# Side-chain substitutions in a minibinder against a Flavobinder target domain

The target was a PpiC domain-containing protein from Flavobacterium, and the sequence used may represent a single domain of it. Its binding site consisted of β-strands bordered by helices and loops.

Target sequence: MFKYLLLAVSFFYFTVVSSQNLQQINSIEEAENFIKLNPKAAITTLEISTDSLDYYKNRFLENDLINEDKIVKTESIVSMRVSYIYLDGSKLTINDINKQREQIIKLYKKGKSFGDLASIYTMDSNSNKGDLGWFNEGVMHKTFEDAVKGHKKNDLFEVDIPENKWYYVVLKTYNDLPKSILYILSVNK

Starting minibinder, 63 residues: MDSKYLFTVYDSDGNVLLSGFGLVFPDDMEGPPIIITFRFSNGDEKTFKATKEDGKVTIEQVN

In silico complex, binder last:
């Protein structure tokens, strides 16, 4: 009966650090790991109007001659725009605030521009005639932002934040705009 | 879609880090700016703000 000698064969493993195929990347975490290993790769965050989303999705499905691209995540956010007048409850009584807000609202409804009223009445250093510009949800004080979300374009309304002594007249100058955030992994060909 | 704008991003030595990334602004659309952030293998970030007003597009680096 022959005994078999087991030969242990030692393999030298050369470890090839292989780049993952871009099309196999399906999360931001995987994309972050990918760019660490691939100097020709980058992550692009693209914040756009949701109305343009289909254009950009179709664009990134068609790889160009310069880059290979993949959208690894899409998120939604809302952008808002208002003009406001600030009244300081640490300097005015609530009765004075209510009288001033009543006068502001009356003058606005008679045709005075809100921007001119903001320049006259606001108790902060807003240099843009009360216009905040576009801002994304999560940026402003929650009570202020929730009130803005609850209103439509051309609505005139008051906001009270008594715990901070902040009081406002707000004009909703634009309807809310849905935005999309695309996270795109790209590799330069 | 009316206008197509292409980015090329360079390192401080003039080497191309990323090219051919396109932006498009619909003709009937004015609204909040497009925000573009590039993040590279070395951890660098570059952020751009693209705005369309009165049919004109402006693009500025914001960090």
């Amino acid at each position: 009966m022959f005994k078999y000698l087991l030969l242990a064969v030692s393999f030298f493993y050369f470890t090839v650090v292989s780049s993952q195929n871009l099309q196999q990347i399906n999360s931001i975490e995987e994309a972050e790991n990918f760019i660490k290993l691939n100097p020709k790769a980058a992550i692009t965050t693209l914040e756009i109007s949701t109305d343009s989303l289909d254009y950009y999705k179709n664009r990134f499905l068609e790889n160009d001659l310069i880059n290979e691209d993949k959208i690894v995540k899409t998120e939604s956010i809302v952008s808002m725009r208002v003009s406001y007048i600030y009244l300081d409850g640490s300097k005015l009584t609530i009765n004075d605030i209510n009288k001033q807000r009543e006068q502001i609202i009356k003058l606005y409804k008679k045709g005075k521009s809100f921007g001119d009223l903001a320049s006259i009445y606001t108790m902060d250093s807003n240099s843009n005639k009360g216009d905040l510009g576009w801002f994304n949800e999560g940026v402003m004080h929650k009570t202020f932002e929730d009130a803005v979300k609850g209103h439509k374009k051309n609505d005139l309304f008051e906001v009270d934040i008594p715990e901070n002594k902040w009081y406002y007249v707000v004009l909703k100058t634009y309807n809310d705009l849905p935005k999309s955030i695309l996270y795109i992994l790209s590799v330069n060909k | 879609m009316d206008s197509k704008y292409l980015f090329t991003v360079y390192d401080s030595d003039g080497n191309v880090l990323l090219s051919g990334f396109g932006l498009v602004f619909p003709d009937d659309m004015e609204g909040p700016p497009i925000i573009i952030t590039f993040r590279f293998s070395n951890g660098d970030e570059k952020t751009f703000k693209a705005t369309k007003e009165d049919g004109k597009v402006t693009i500025e680096q914001v960090n």

None of the binders described here was made or assayed, and all structures and outcomes are computational predictions.

In the starting model, binder strand 3 paired with a target strand, the backbones of binder I35, T37 and R39 hydrogen-bonding to those of target E47, T45 and I43, respectively. Binder R39 also formed a salt bridge with target E32. From binder strand 2, F21 lay against target T44, F60 and I184, and L23 against target L46 and Y56. Each variant was made from the running best, initially this design, and compared with it.

## 1. G22F/V24K/I34V

The variant G22F/V24K/I34V ranked higher than the starting design. In binder strand 2, G22 had only grazed target R59, whereas F22 packed against it and made a backbone hydrogen bond to it. Binder K24 kept the valine's contact with target Y55, lost a backbone hydrogen bond to target Y56 and formed a salt bridge with target E62. In strand 3, V34 rested on target I48 as the isoleucine had.

Elsewhere, binder D2 and S19 gained hydrogen bonds to target Y55 and N188, respectively, and binder K4 no longer sat near the like charge of target R59. Added packing and better charge pairing may both have helped, but no single substitution could be credited. All three were carried forward.

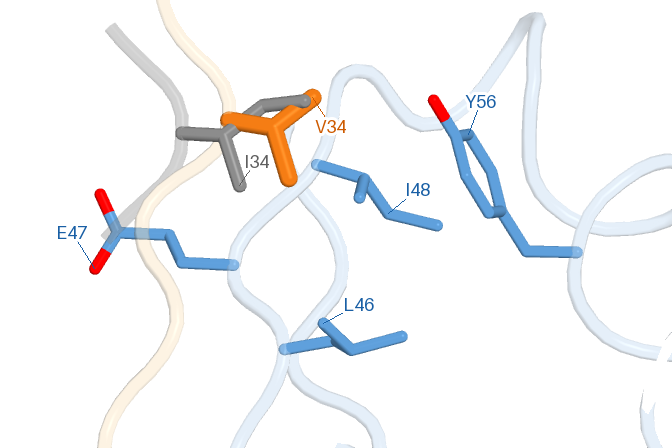
Close-up of I34V with target L46, E47, I48 and Y56, showing the old side chain in gray, the new one in orange and target residues in blue. Here and below, any dashes link polar atoms that lie close in one sampled model; the text goes by what most predictions agree on, which may be fewer bonds.

## 2. F22D

F22D ranked lower than the running best. The aspartate formed a salt bridge with target R59 in place of the phenylalanine's packing and backbone hydrogen bond. The binder shifted, and its S19 and G20 lost hydrogen bonds to target N188 and N67. A ring lying along the arginine apparently served better than an opposite charge, which is costly to remove from water.

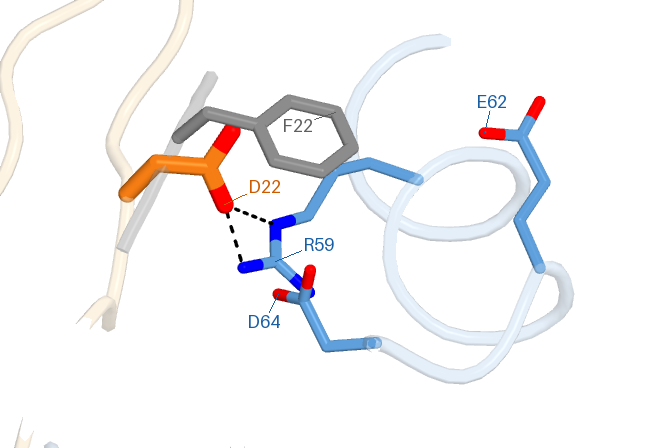
F22D with target R59, E62 and D64.

## 3. F38N

With F38N in strand 3, the design ranked lower. The phenylalanine had packed against target T44, and the asparagine hydrogen-bonded to it instead. In the altered pose, binder V16 and L17 reached target I66 and A42, but binder D2 left target Y55. The polar contact probably did not make up for the lost nonpolar surface.

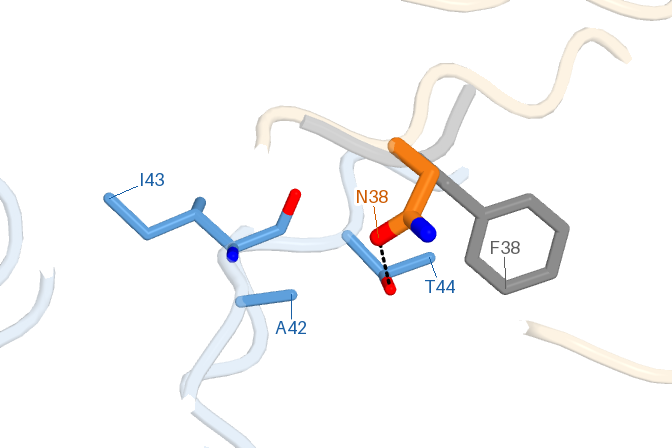
F38N beside target A42, I43 and T44.

## 4. F25L

The loop substitution F25L also ranked lower. Both side chains made only marginal contact with target Y55 and Y56. Binder K24 regained its backbone hydrogen bond to target Y56, while binder S19 lost the one to target N188. These small changes did not clearly explain the result.

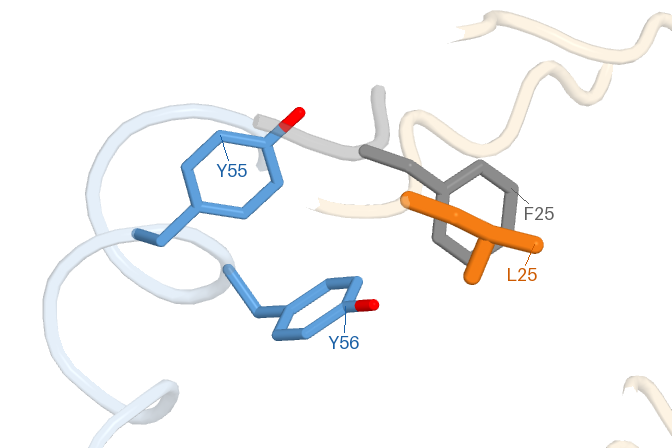
F25L near target Y55 and Y56.

## 5. F21R

F21R, in strand 2, gave a lower-ranked design. The phenylalanine had sat against target T44 and F60, whereas the arginine lay against target E62 and formed a salt bridge with it. Hydrogen bonds from binder S19 and G20 to target N188 and N67 disappeared. The new charge pair seemed a poor exchange for hydrophobic packing.

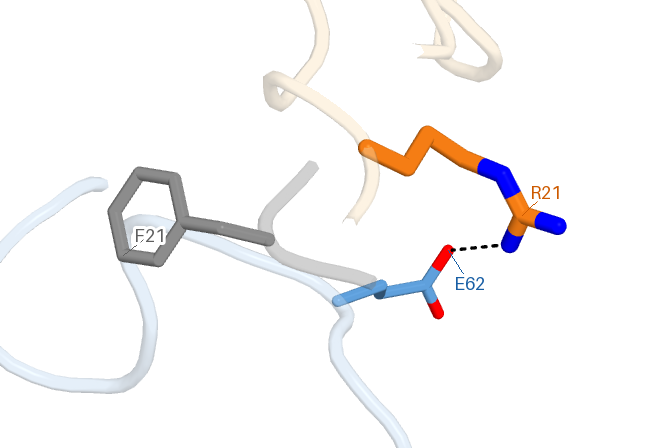
F21R and target E62, with the old binder superposed on the new pose.

## 6. F21L

At the same position, F21L ranked lower than the running best. Leucine kept the contact with target F60 but touched target L46 instead of T44. The binder moved, separating its D2 from target Y55. Hydrophobicity alone thus appeared insufficient, and the larger, flat ring may have been better able to span target T44 and F60.

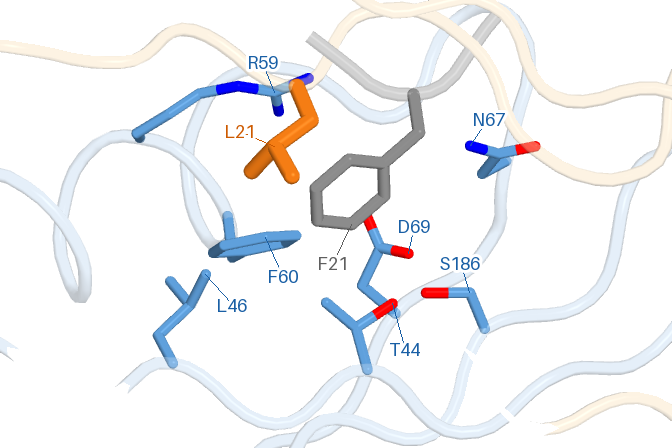
F21L among target T44, L46, R59, F60 and neighbouring residues.

## 7. D2E/T37S/F38L

The combination D2E/T37S/F38L ranked lower. Binder loop residue D2 had packed against and hydrogen-bonded to target Y55, but E2 found no lasting partner. In strand 3, S37 preserved the backbone pairing with target T45, while L38 only brushed target I43 and T44, giving up the phenylalanine's packing. The pose also changed. The losses at positions 2 and 38 were plausible causes, although this variant did not separate them.

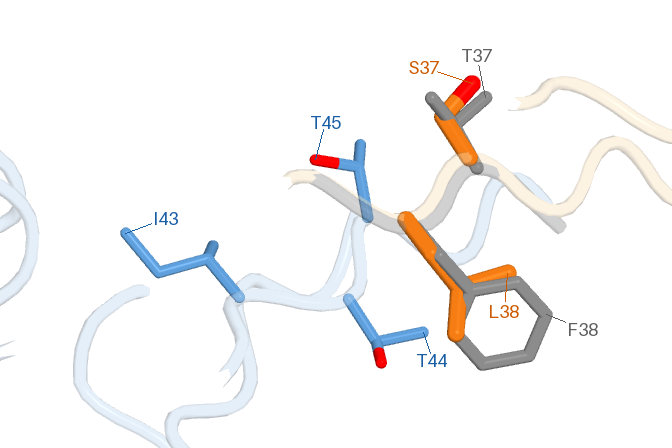
T37S and F38L opposite target I43, T44 and T45.

## 8. F21Y

The F21Y variant ranked lower. Tyrosine retained the ring's packing against target T44 and F60 and added hydrogen bonds to target T44 and S186. However, binder S19 and G20 lost their hydrogen bonds to target N188 and N67. Accommodating the hydroxyl may have disturbed the adjoining part of strand 2, costing more than the new bonds returned.

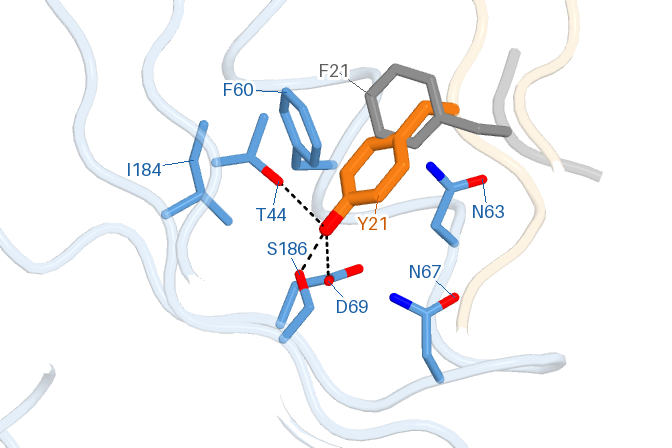
F21Y with target residues including T44, F60, N67 and S186.

## 9. I36F

I36F, in strand 3, ranked far lower than the running best. Both isoleucine and phenylalanine packed against target L46, but in the variant binder L23 no longer did. The bulkier ring may have crowded that leucine away, and a β-branched residue well suited to a strand was also removed. The contact change alone did not account for so large a drop.

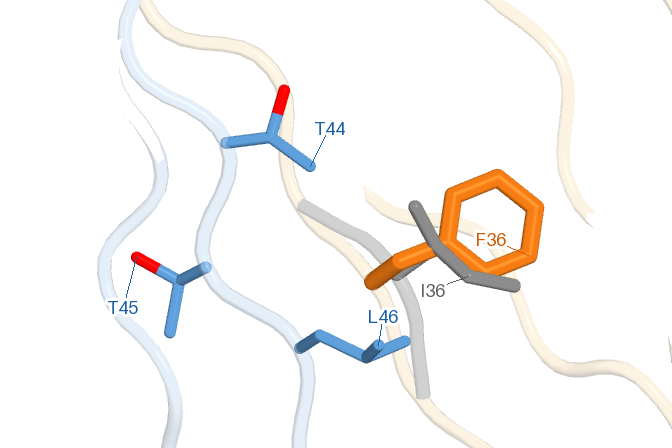
I36F alongside target T44, T45 and L46.

## 10. M29V/R39W/F40V

With M29V/R39W/F40V, the design ranked far lower. The variant could not be placed reliably on the target, so its contacts were unknown. Previously, binder loop residue M29 had just reached target Y56, and in strand 3, R39 had formed the salt bridge with target E32 and F40 had covered target A42. Losing the charge and shrinking the neighbouring side chain could have undermined this end of the strand, but the individual effects were unresolved.

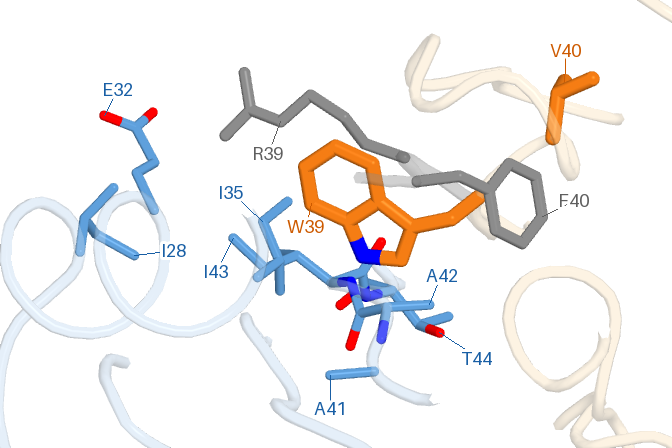
R39W and F40V near target E32, I35, A42 and I43, with the variant overlaid on the earlier design's pose.

## 11. L18P/L23H/F38M

L18P/L23H/F38M ranked about level with the running best and was not carried forward. The binder settled differently, with position 18 in strand 2 moving from target A42 to K40. Binder H23 exchanged the leucine's contact with target L46 for packing against target D64, I66 and N67, with hydrogen bonds to D64 and N67. Binder M38 still lay against target T44. The histidine's new contacts may have offset losses elsewhere, including that between binder D2 and target Y55.

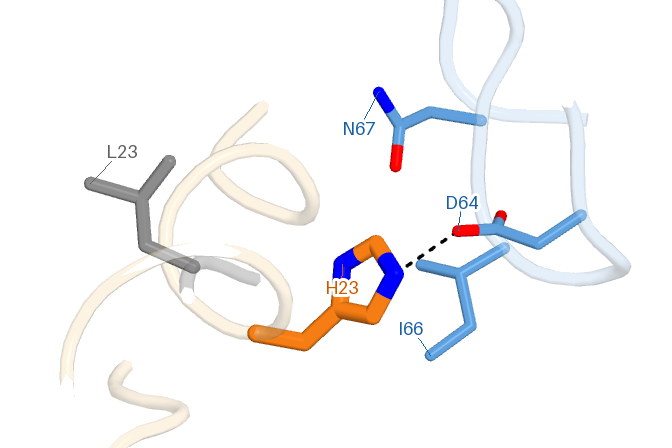
L23H with target D64, I66 and N67, the old binder being superposed on the new pose.

## 12. F22I/L23Q/F40L

The variant F22I/L23Q/F40L ranked much lower, and no dependable binding pose emerged. In the running best, binder F22, L23 and F40 had packed against target R59, L46 and A42, respectively. Removing both rings while making position 23 polar probably stripped too much nonpolar surface from strands 2 and 3, although no one substitution could be blamed.

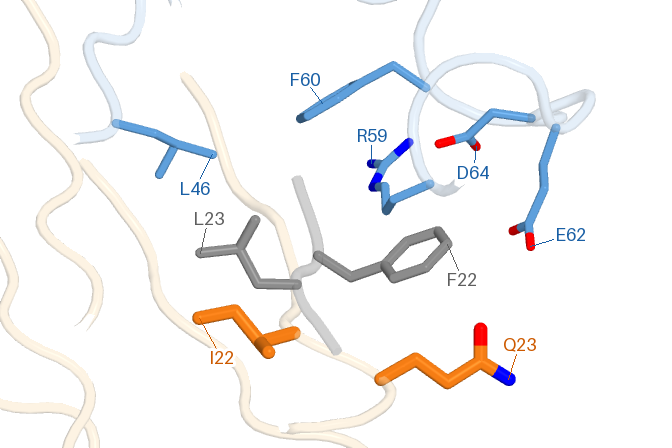
F22I and L23Q near target L46, R59, F60, E62 and D64, with the variant overlaid on the earlier design's pose.

## 13. S19L/F21N/F22W

Changing strand 2 by S19L/F21N/F22W lowered the ranking. Binder S19 had hydrogen-bonded to target N67 and N188, and binder F21 had contacted target T44 and F60, but neither replacement engaged the target consistently. In a shifted pose, binder W22 spread across target L46, Y56, R59 and F60 and made a backbone hydrogen bond to target Y55. This broader contact seemingly failed to compensate for the losses beside it.

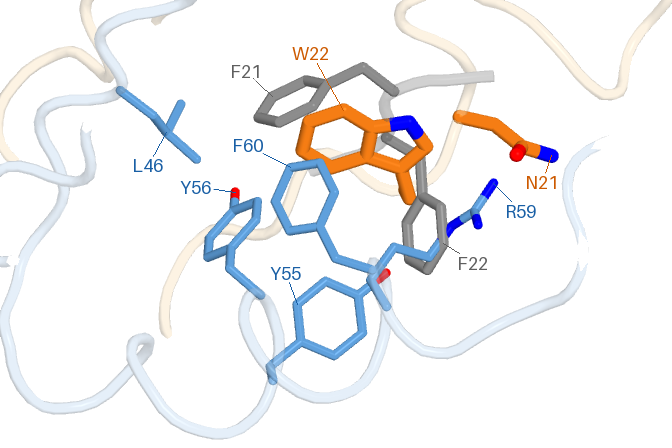
F22W and F21N with target L46, Y55, Y56, R59 and F60, the old binder being superposed on the new pose.

## 14. D2M

D2M ranked lower than the running best. The aspartate's hydrogen bond and packing with target Y55 were lost, and methionine made no persistent contact. Binder L23 also came away from target L46. Together with the glutamate's failure to engage in variant 7, this suggested that a short hydrogen-bond acceptor suited this loop position.

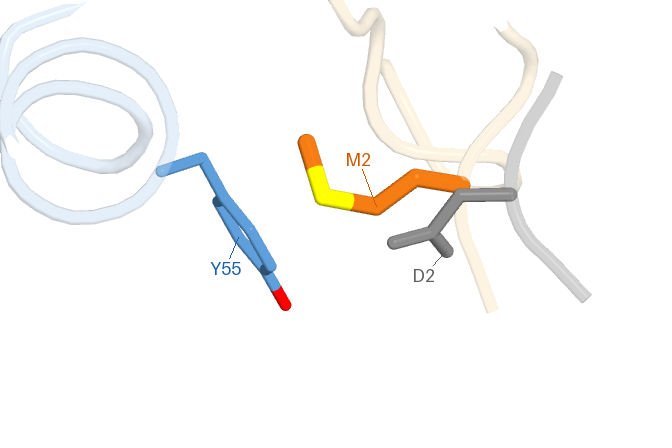
D2M and target Y55.

## 15. L17I/L18F/F25Y

L17I/L18F/F25Y produced a lower-ranked design. Binder positions 17, in strand 2, and 25, in the following loop, remained at the fringe of the interface. Binder F18 packed against target S186 and N188, whereas the leucine had rested on target A42. Binder F21 lost contact with target F60, and binder F22 lost its backbone hydrogen bond to target R59, suggesting that strand 2 as a whole sat less well.

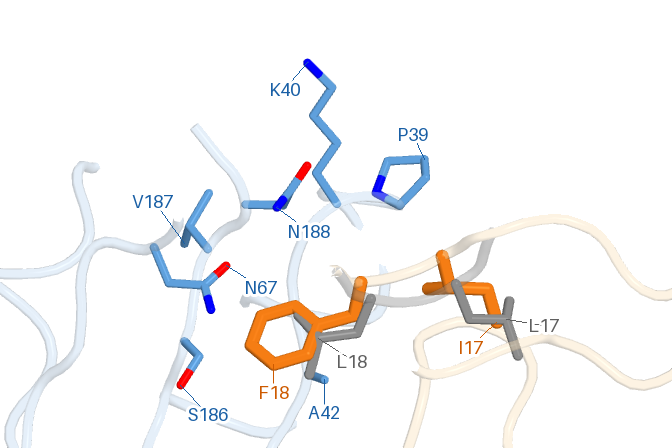
L18F and L17I with target residues including P39, A42, S186 and N188.

## 16. I35D

I35D, in strand 3, ranked far lower. The backbone hydrogen bond to target E47 survived, but the isoleucine's packing against that glutamate gave way to a close approach of negative charges. Repulsion and lost packing were the likely causes, perhaps compounded by aspartate's low preference for strands.

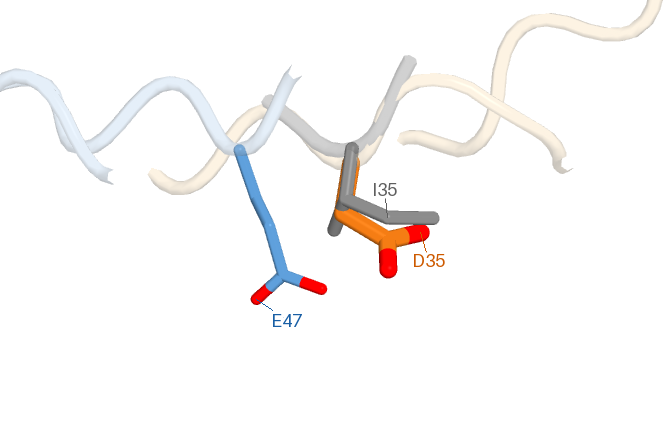
I35D opposite target E47.

## 17. F48Y

F48Y, in binder strand 4, ranked higher and became the running best. Neither side chain made sustained contact with the target, so the interface contacts did not explain the gain. An effect of the hydroxyl on the binder's own fold or surface was possible but unestablished.

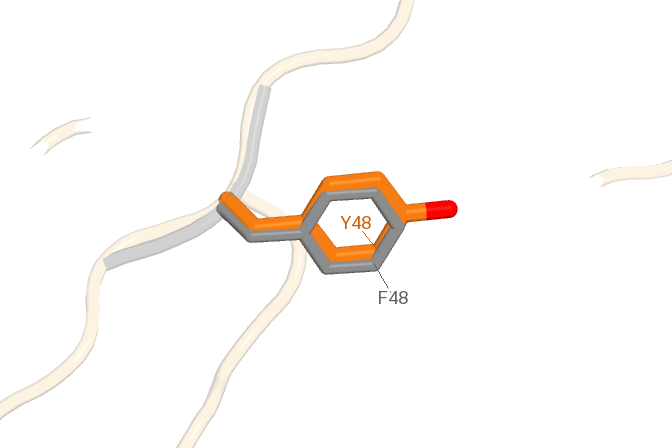
F48Y, with no target residue near enough to be drawn.

## The best design and what the predictions favored

The best design overall carried G22F/V24K/I34V/F48Y. It ranked higher than the starting design, and its interface was predicted with confidence.

Final sequence: MDSKYLFTVYDSDGNVLLSGFFLKFPDDMEGPPVIITFRFSNGDEKTYKATKEDGKVTIEQVN

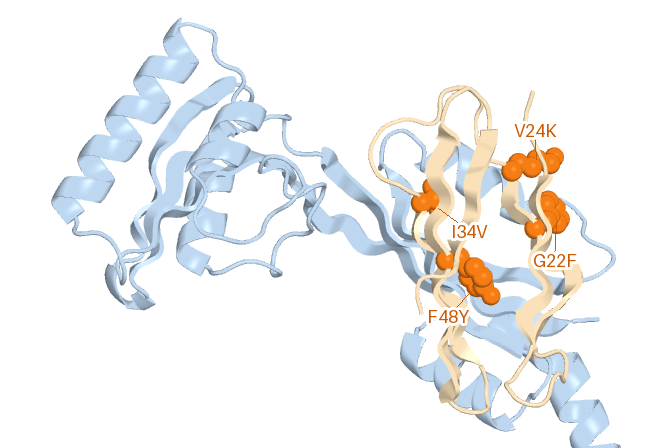
The whole final complex, with the target in pale blue, the binder in pale orange and side chains that differ from the start as orange spheres.

The predictions favored a binder strand paired with target residues 43 to 47 and bearing mostly nonpolar side chains. Single substitutions supported isoleucine at binder positions 35 and 36, against target E47 and L46, and phenylalanine at 38, against target T44. Binder R39 and F40 completed this edge at target E32 and A42, although they were only changed in combinations.

On strand 2, the models preferred phenylalanine at 21, spanning target T44 and F60, to arginine, leucine or tyrosine, and phenylalanine at 22, along target R59, to aspartate. The best design also placed binder L23 on target L46, binder K24 near target E62 and binder D2 at target Y55, with binder S19 and G20 hydrogen-bonded to target N188 and N67.

The changes to avoid, according to these predictions, were a negative charge facing target E47, a bulky ring at binder position 36, and the removal of several packing side chains at once. Trading an interface phenylalanine for a salt bridge or hydrogen bond was likewise disfavored at binder positions 21, 22 and 38, even when the new bond formed in the model.